# Shaping a helical minibinder for ribosomal protein bS6

The target is small ribosomal subunit protein bS6 from unclassified Elusimicrobiota: MQIYETVLILKSVLADPEVVEFVEKTKLTISGESGELVSHEIWGRRKLTHIIGKAREGIYVYLKYKGTPGLLKKMAHNFSVSDTVLREMTVLLRDRKMREKKPKKIKPAVAPAAAVQA

The starting binder is an 81-residue minibinder: SEAEIQRRFSAPIQRLLDAVREALETVRRYGGQMSRGEVRRRLRKIEEVIDVLEILEDDFNPSQKRQLRENRALLERLKAQ

Co-folded model of the target and the binder:
């Protein structure tokens, strides 16, 4: 189980109840794949720096959730086929130890302290 | 409050910017050990994230805007190789 953060940009034509319903359906997908929605935030309507198609505004939704890579794949698929999702982006959130180690694992392990102290 | 929302919003953005930089550095340092197809696939995925981050740029602090520009510049350099 890993922690992911996803930012969604939804079409601005969605009413508030439709955004809530979208989040609820997403929560069901997560739990149905044995994951857990840790938190969510509806960041509201924001102007897009770049127009996406005809959209000049979007509704931003933040999701923090636990799951497997399989859940992530299902989420990506569901968002890609959704008529209401303009864009999505997902980051694998790791604990403090992961932030300090991942650049180190890419380097040859000759770096003094960073390579060994884990 | 609006300030608290901005702080909460800023932290996920920062993590995304850092993750993008890490992914770019992986390609820069180890791309020669990857197939050309694998390099292109990784750069495409990275570019998708950068494209979304650029849409949100108005909400970034100045340091985050600079990091975004640096990440885009490195991406374009790696694409040209």
């Amino acid at each position: 189980m890993q922690i992911y953060e996803t930012v969604l940009i939804l079409k601005s034509v969605l009413a508030d109840p439709e955004v809530v319903e979208f989040v609820e359906k997403t929560k069901l997908t997560i739990s149905g794949e044995s994951g857990e929605l840790v938190s969510h935030e509806i960041w509201g309507r924001r102007k897009l720096t770049h127009i996406i198609g005809k959209a000049r505004e979007g509704i931003y939704v933040y999701l923090k959730y636990k799951g497997t890579p399989g859940l992530l794949k299902k989420m990506a698929h569901n968002f890609s086929v959704s008529d209401t999702v303009l864009r999505e982006m997902t980051v694998l959130l790791r604990d403090r130890k992961m932030r300090e180690k991942k650049p180190k694992k890419i380097k040859p392990a000759v770096a003094p302290a960073a390579a060994v102290q884990a | 409050s609006e300030a608290e929302i901005q702080r909460r919003f800023s932290a996920p953005i920062q993590r995304l910017l850092d993750a993008v930089r890490e992914a770019l550095e992986t390609v820069r340092r180890y791309g020669g050990q990857m197939s050309r197809g694998e390099v292109r696939r990784r750069l495409r995925k990275i570019e998708e994230v950068i494209d979304v981050l650029e849409i949100l740029e108005d909400d970034f602090n100045p340091s985050q805007k600079r990091q975004l520009r640096e990440n885009r510049a490195l991406l374009e350099r790696l694409k040209a190789q």

The site spans several target strands and nearby loops. The strands offer nonpolar and aromatic side chains, including Val7, Ile9, Trp43, Tyr60 and Met89, alongside charged ones such as Glu5, Glu41 and Arg46.

All structures and outcomes here are computed predictions, untested by experiment. Each trial mutates the baseline, the best binder so far, and is compared with it.

## Along the binder's helices

Trial 1 changes arginine 29 to tryptophan in helix 1. The starting binder cannot be placed reliably on the target, so its contacts are unknown. Does this variant lose affinity?

Prediction: No, affinity is about the same. Trading a charge for a large aromatic ring leaves the placement uncertain, and the mutation is dropped.

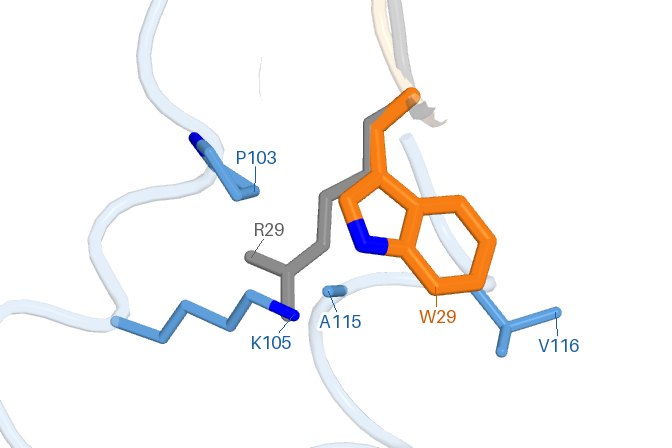
Arginine 29 to tryptophan near target Pro103, Lys105 and Val116, with the old binder overlaid on the new pose (old side chain gray, new orange, target residues blue). Each close-up shows one of several predicted models, with close polar atoms joined by dashes; the description keeps to bonds found in a majority of the models.

Trial 2 changes threonine 26 to tyrosine, about a turn earlier in the same helix. Is binding to the target diminished?

Prediction: No, it is essentially unchanged. This aromatic side chain also yields no dependable pose, so the baseline stands.

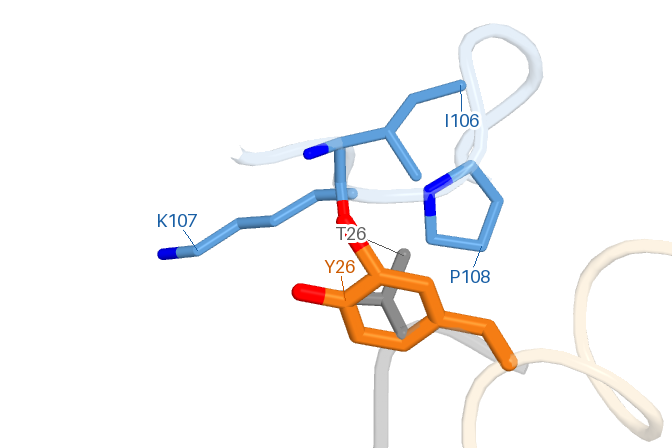
Threonine 26 to tyrosine, with target Ile106, Lys107 and Pro108.

Trial 3 pairs arginine 15 to histidine with threonine 26 to isoleucine, making helix 1 less charged and more hydrophobic. What happens to binding?

Prediction: It likely stays put. The binder's position remains unresolved, and neither mutation is kept.

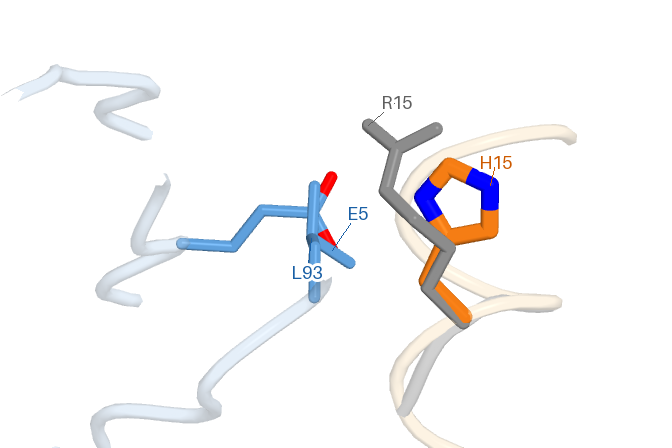
Arginine 15 to histidine near target Glu5 and Leu93, with the old binder overlaid on the new pose.

Trial 4 changes valine 52 to arginine, replacing a compact nonpolar side chain in helix 2 with a long, charged one. Does the variant lose affinity?

Prediction: Yes, affinity falls, and valine stays. Arginine may be too large or too polar here, but without a trustworthy pose, contacts cannot explain the loss.

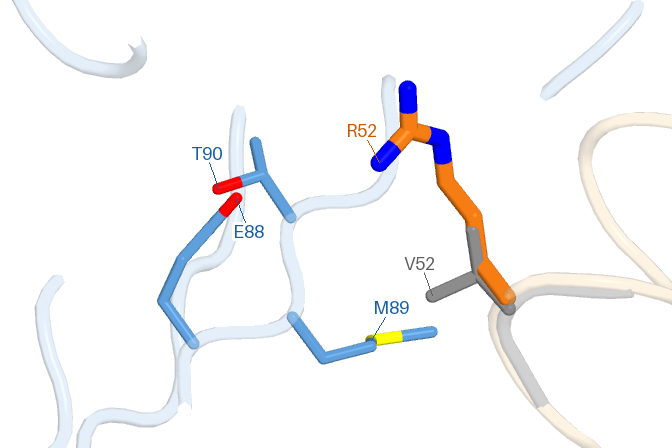
Valine 52 to arginine near target Glu88, Met89 and Thr90, with the old binder overlaid on the new pose.

Trial 5 combines tyrosine 30 to leucine in helix 1 with aspartate 58 to threonine in helix 2. Is binding diminished?

Prediction: No, it is much as before. Removing a ring and a negative charge together does not settle the binder, and both mutations are left behind.

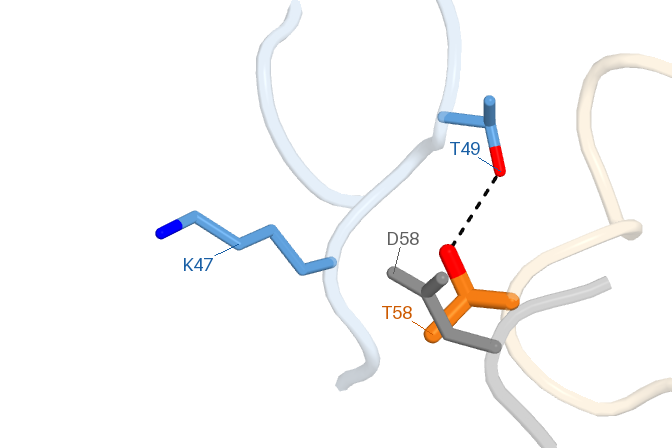
Aspartate 58 to threonine, with target Lys47 and Thr49.

Trial 6 changes threonine 26 to leucine and arginine 29 to alanine, putting nonpolar, helix-favoring residues into helix 1. What happens to binding?

Prediction: It likely holds level. The pose is still in doubt, and the starting design remains the baseline.

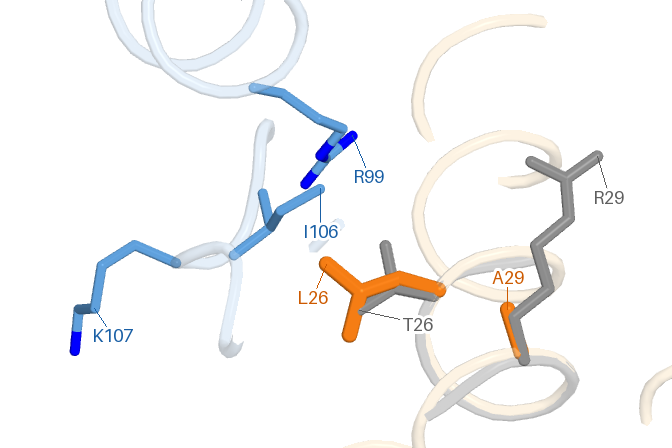
Threonine 26 to leucine and arginine 29 to alanine near target Arg99, Ile106 and Lys107, with the old binder overlaid on the new pose.

Trial 7 changes leucine 16 to phenylalanine, exchanging a branched hydrophobic side chain in helix 1 for an aromatic one. Does the variant lose affinity?

Prediction: No, it gains a great deal of affinity and becomes the baseline. The binder now has a well-defined pose, with its Phe16 against target Glu5, Val7, Met89, Thr90 and Val91. The broad, flat ring probably covers this patch of neighboring strands more fully than leucine can, anchoring the helix.

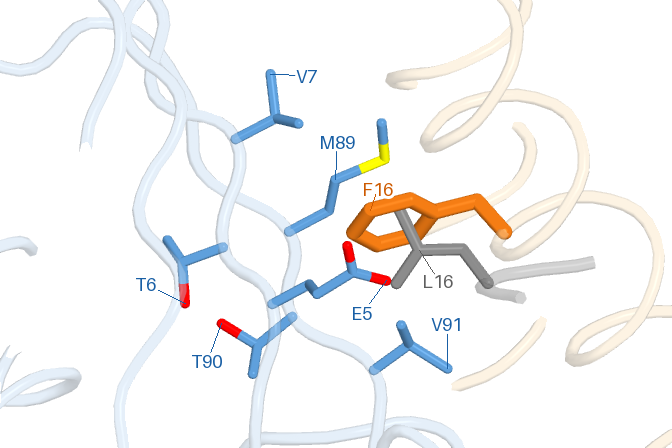
Leucine 16 to phenylalanine, with target Glu5, Val7, Met89, Thr90 and Val91.

## Facing the target's strands

Trial 8 changes arginine 8 to tyrosine in helix 1. The arginine lies against target Glu41 and forms a salt bridge with it, a pairing of opposite charges. Is binding diminished?

Prediction: Yes, it is diminished, so arginine stays. Tyrosine still touches Glu41, but a neutral ring cannot supply the salt bridge, which likely contributes to the loss. The binder also shifts: its Lys45 loses a hydrogen bond to the backbone of target Ala113, and its Val49 leaves target Val116.

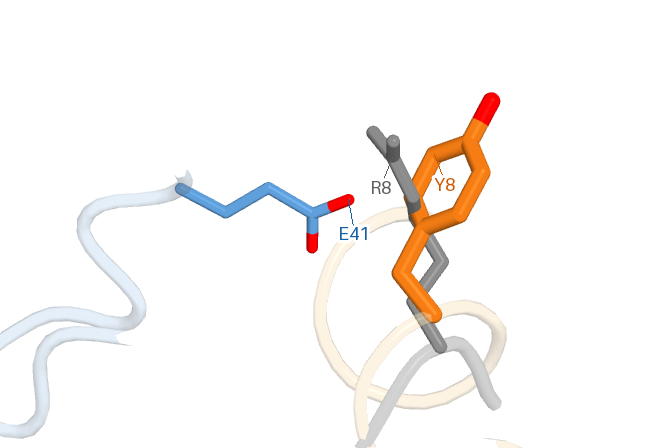
Arginine 8 to tyrosine, with target Glu41.

Trial 9 changes alanine 19 to aspartate. The alanine sits a turn beyond Phe16 in helix 1 and touches target Val91. What happens to binding?

Prediction: It likely drops sharply, and the mutation is rejected. Aspartate keeps the Val91 contact and even forms a salt bridge with target Arg94, but the pose moves, again breaking the links to target Ala113 and Val116. Pressing a charge against a nonpolar side chain probably costs more than the new bridge repays.

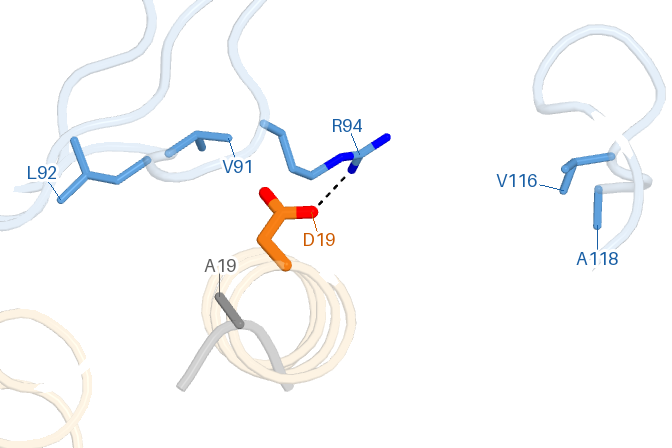
Alanine 19 to aspartate, with target Val91, Leu92 and Arg94.

Trial 10 changes leucine 56 to glutamine in helix 2, where the leucine rests against target Ile9 and Tyr60. Does the variant lose affinity?

Prediction: Yes, affinity is lost, and leucine is retained. Glutamine hydrogen-bonds to Tyr60 and the backbone of target Lys47 but gives up Ile9. The binder repositions, gaining contacts with target Thr6 and His50 while losing some with Trp43, Arg46 and Ala113. The added hydrogen bonds seem a poor substitute for leucine's hydrophobic fit.

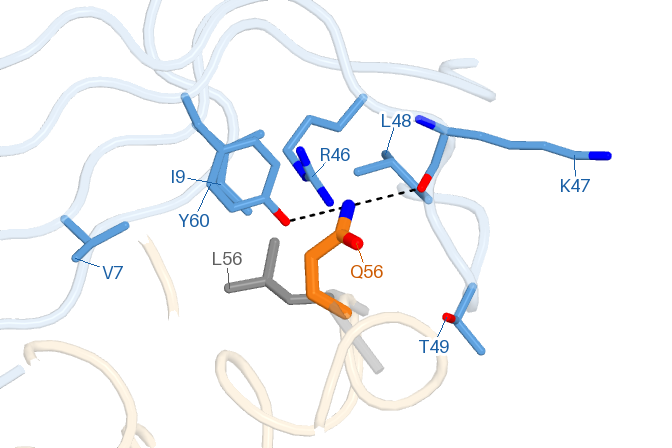
Leucine 56 to glutamine, with target Ile9, Lys47 and Tyr60.

Trial 11 changes valine 49 to serine, also in helix 2. The valine contacts target Met89 and Val116. Is binding diminished?

Prediction: Yes, it weakens, and the baseline stands. Serine reaches only Met89, and other binder residues lose contacts with target Thr90, Ile9 and Thr49. A small polar side chain probably supports this nonpolar region less well than valine.

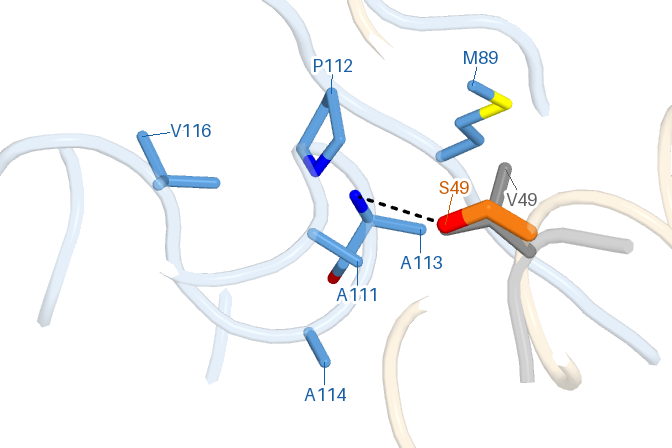
Valine 49 to serine, with target Met89, Ala113 and Val116.

Trial 12 changes phenylalanine 16 to isoleucine. The ring spans target Glu5, Val7 and Met89 through Val91. What happens to binding?

Prediction: It likely goes down, so phenylalanine stays. Isoleucine holds only Met89 and Val91. Contacts elsewhere come and go, including a new hydrogen bond from binder Arg15 to target Tyr62. Since leucine and isoleucine both fare worse here, the ring's size and shape appear to matter beyond hydrophobicity alone.

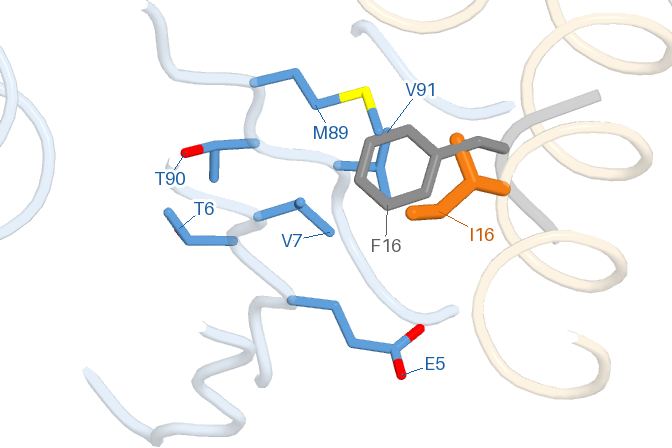
Phenylalanine 16 to isoleucine, with target Glu5, Val7, Met89, Thr90 and Val91.

## Around target Trp43, Arg46 and the adjoining loop

Trial 13 changes aspartate 59 to glutamate in helix 2. The aspartate lies against target Arg46 in a salt bridge. Does the variant lose affinity?

Prediction: Yes, affinity declines, and aspartate is kept. Glutamate makes the same interactions, so the local contacts do not explain the result. Its extra length may disturb the surroundings, as contacts with target Ile9, Thr49 and Ala113 are lost elsewhere.

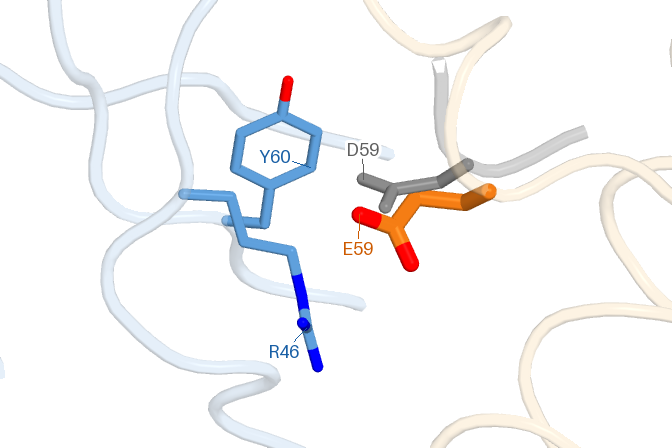
Aspartate 59 to glutamate, with target Arg46 and Tyr60.

Trial 14 changes proline 12 to valine in helix 1. The proline meets the rings of target Trp43 and Tyr62. Is binding diminished?

Prediction: No, it is enhanced, and valine joins the baseline. It touches the same rings in a shifted pose, while binder Lys45 loses its bond to target Ala113 and binder Asp59 keeps only its salt bridge to target Arg46. These contacts do not account for the gain. Valine may allow a more regular helix, since it has the backbone hydrogen-bond donor that proline lacks.

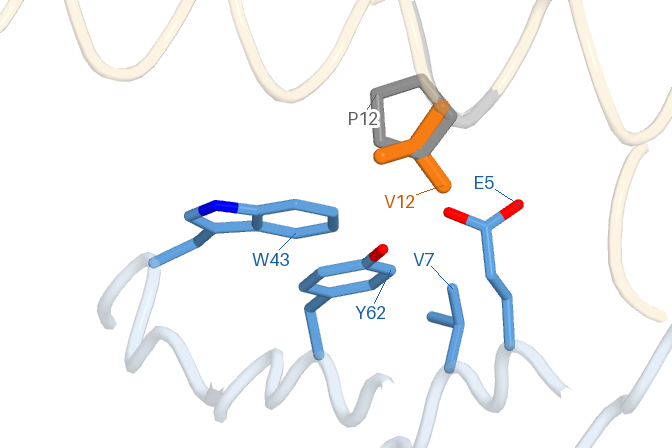
Proline 12 to valine, with target Trp43 and Tyr62.

Trial 15 changes isoleucine 55 to glutamine and aspartate 59 to tyrosine, both in helix 2. The isoleucine nestles among target Ile9, Leu48, Ile52 and Arg87, its backbone hydrogen-bonded to Thr49, while the aspartate pairs with target Arg46. What happens to binding?

Prediction: It likely goes down, and neither mutation is kept. In a shifted pose, glutamine adds hydrogen bonds to the target backbone at Thr49 and His50 but leaves Leu48 and Arg87. Tyrosine touches Arg46 without pairing charges. Poorer nonpolar packing, the missing salt bridge or both could be responsible.

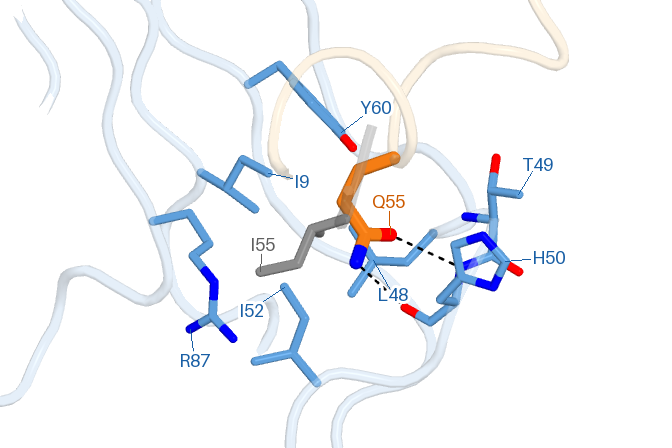
Isoleucine 55 to glutamine, with target Ile9, Leu48, Thr49, His50, Ile52 and Arg87.

## Across the sheet, from target Met89 to Trp43

Trial 16 changes isoleucine 13 to valine and arginine 15 to lysine in helix 1. The isoleucine only grazes target Met89, while the arginine lies along target Glu5 and forms a salt bridge with it. Does the variant lose affinity?

Prediction: Yes, affinity is reduced, and the baseline stands. The binder moves, valine has no lasting target contact, and lysine keeps the salt bridge without the close packing. Both substitutions shrink a side chain and may loosen the fit, but their effects cannot be separated.

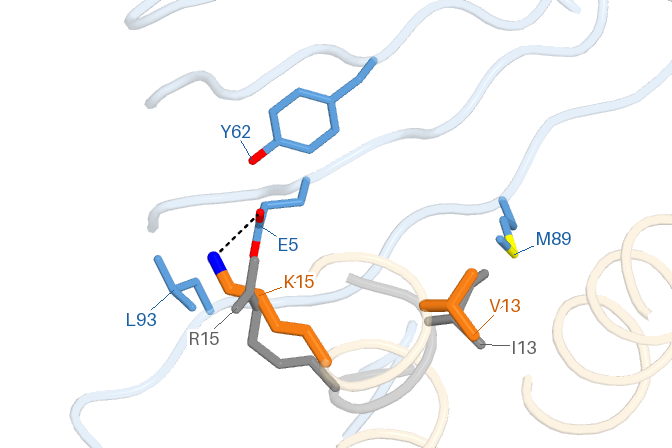
Arginine 15 to lysine and isoleucine 13 to valine, with target Glu5, Tyr62, Met89 and Leu93.

Trial 17 combines phenylalanine 9 to methionine in helix 1 with glutamate 48 to histidine in helix 2. The phenylalanine contacts target Trp43 and Tyr60, while the glutamate has no regular partner on the target. Is binding diminished?

Prediction: No, it is enhanced, and both mutations enter the baseline. The pose adjusts, methionine reaches target Arg46 as well as both rings, and histidine hydrogen-bonds to the backbone of target Glu88. Methionine's flexibility, the new bond or the removal of a negative charge near Glu88 might help, but neither mutation can be credited alone.

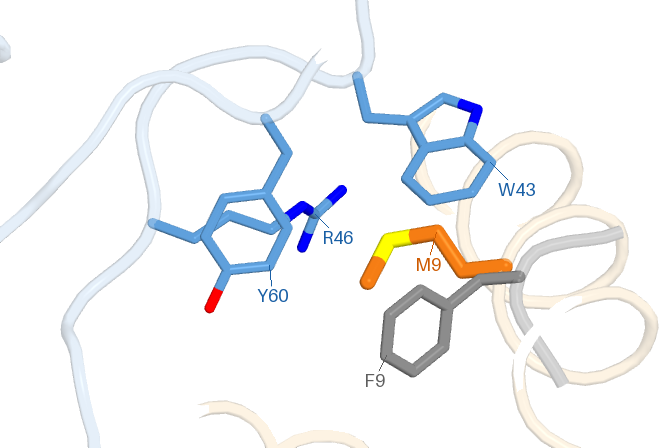
Phenylalanine 9 to methionine, with target Trp43, Arg46 and Tyr60.

Trial 18 changes glutamate 38 to leucine and leucine 53 to glutamate in helix 2. Position 38 makes no consistent target contact, whereas position 53 touches target Met89. What happens to binding?

Prediction: It likely stays put, and the pair is not adopted. Position 38 remains unengaged, and the new glutamate still touches Met89. Its hydrocarbon stem may preserve that contact while its charge stays in water.

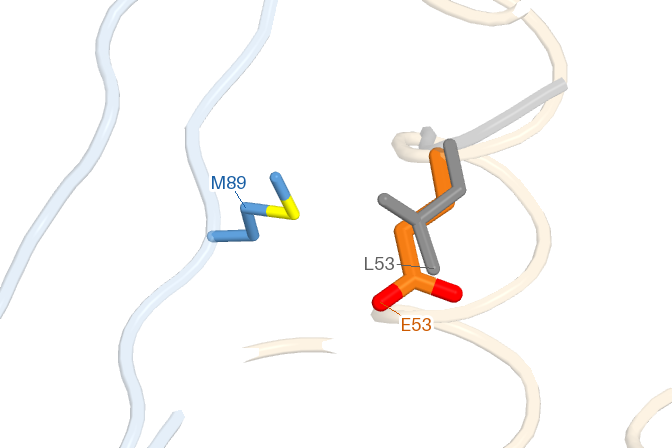
Leucine 53 to glutamate, with target Met89.

Trial 19 changes glutamate 2 to lysine and isoleucine 5 to threonine at the beginning of helix 1. The glutamate forms a salt bridge with target Arg46, and the isoleucine leans on target Trp43. Does the variant lose affinity?

Prediction: No, affinity is roughly preserved, and the baseline is unchanged. Lysine finds no steady partner, while threonine maintains the Trp43 contact. The lost bridge may matter little because helix ends tend to be mobile and exposed to water.

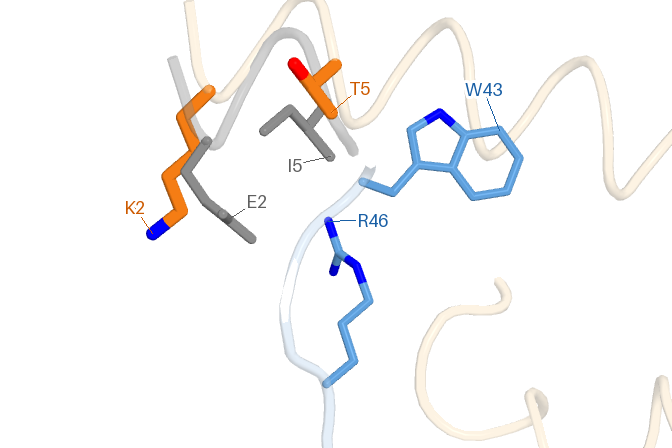
Isoleucine 5 to threonine and glutamate 2 to lysine, with target Trp43 and Arg46.

## The whole interface

The best design comes from trial 17 and is predicted to bind far better than the start, with a confidently modelled interface. It carries leucine 16 to phenylalanine, proline 12 to valine, phenylalanine 9 to methionine and glutamate 48 to histidine.

Its sequence is: SEAEIQRRMSAVIQRFLDAVREALETVRRYGGQMSRGEVRRRLRKIEHVIDVLEILEDDFNPSQKRQLRENRALLERLKAQ

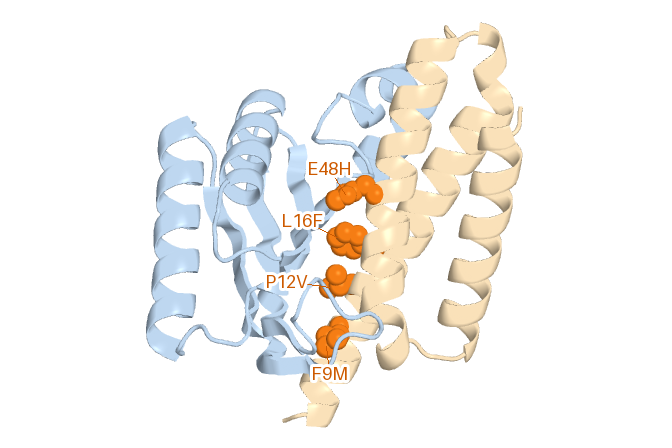
The final complex, with the target pale blue, the binder pale orange and side chains that differ from the start as orange spheres.

On binder helix 1, the predictions favor an aromatic anchor, Phe16, over target Val7, Met89 and Val91, with a small nonpolar Ala19 beside it. They prefer valine to proline at position 12, against target Trp43 and Tyr62, and a positive Arg8 opposite target Glu41. Binder Arg15 pairs with target Glu5, though its contribution is never isolated.

On helix 2, they favor hydrophobic Val49 against target Met89, hydrophobic Leu56 against target Ile9 and Tyr60, and the short, acidic Asp59 opposite target Arg46. Binder Ile55, which fits against the target's Thr49 loop, is supported only by a paired trial, as are binder Met9 and His48.

The predictions argue against aspartate at binder position 19, arginine at 52, polar replacements at 49 or 56, a longer acid at 59 and loss of the ring at 16. Above all, they favor preserving a close nonpolar fit across the target's strands over adding hydrogen bonds or salt bridges at its expense.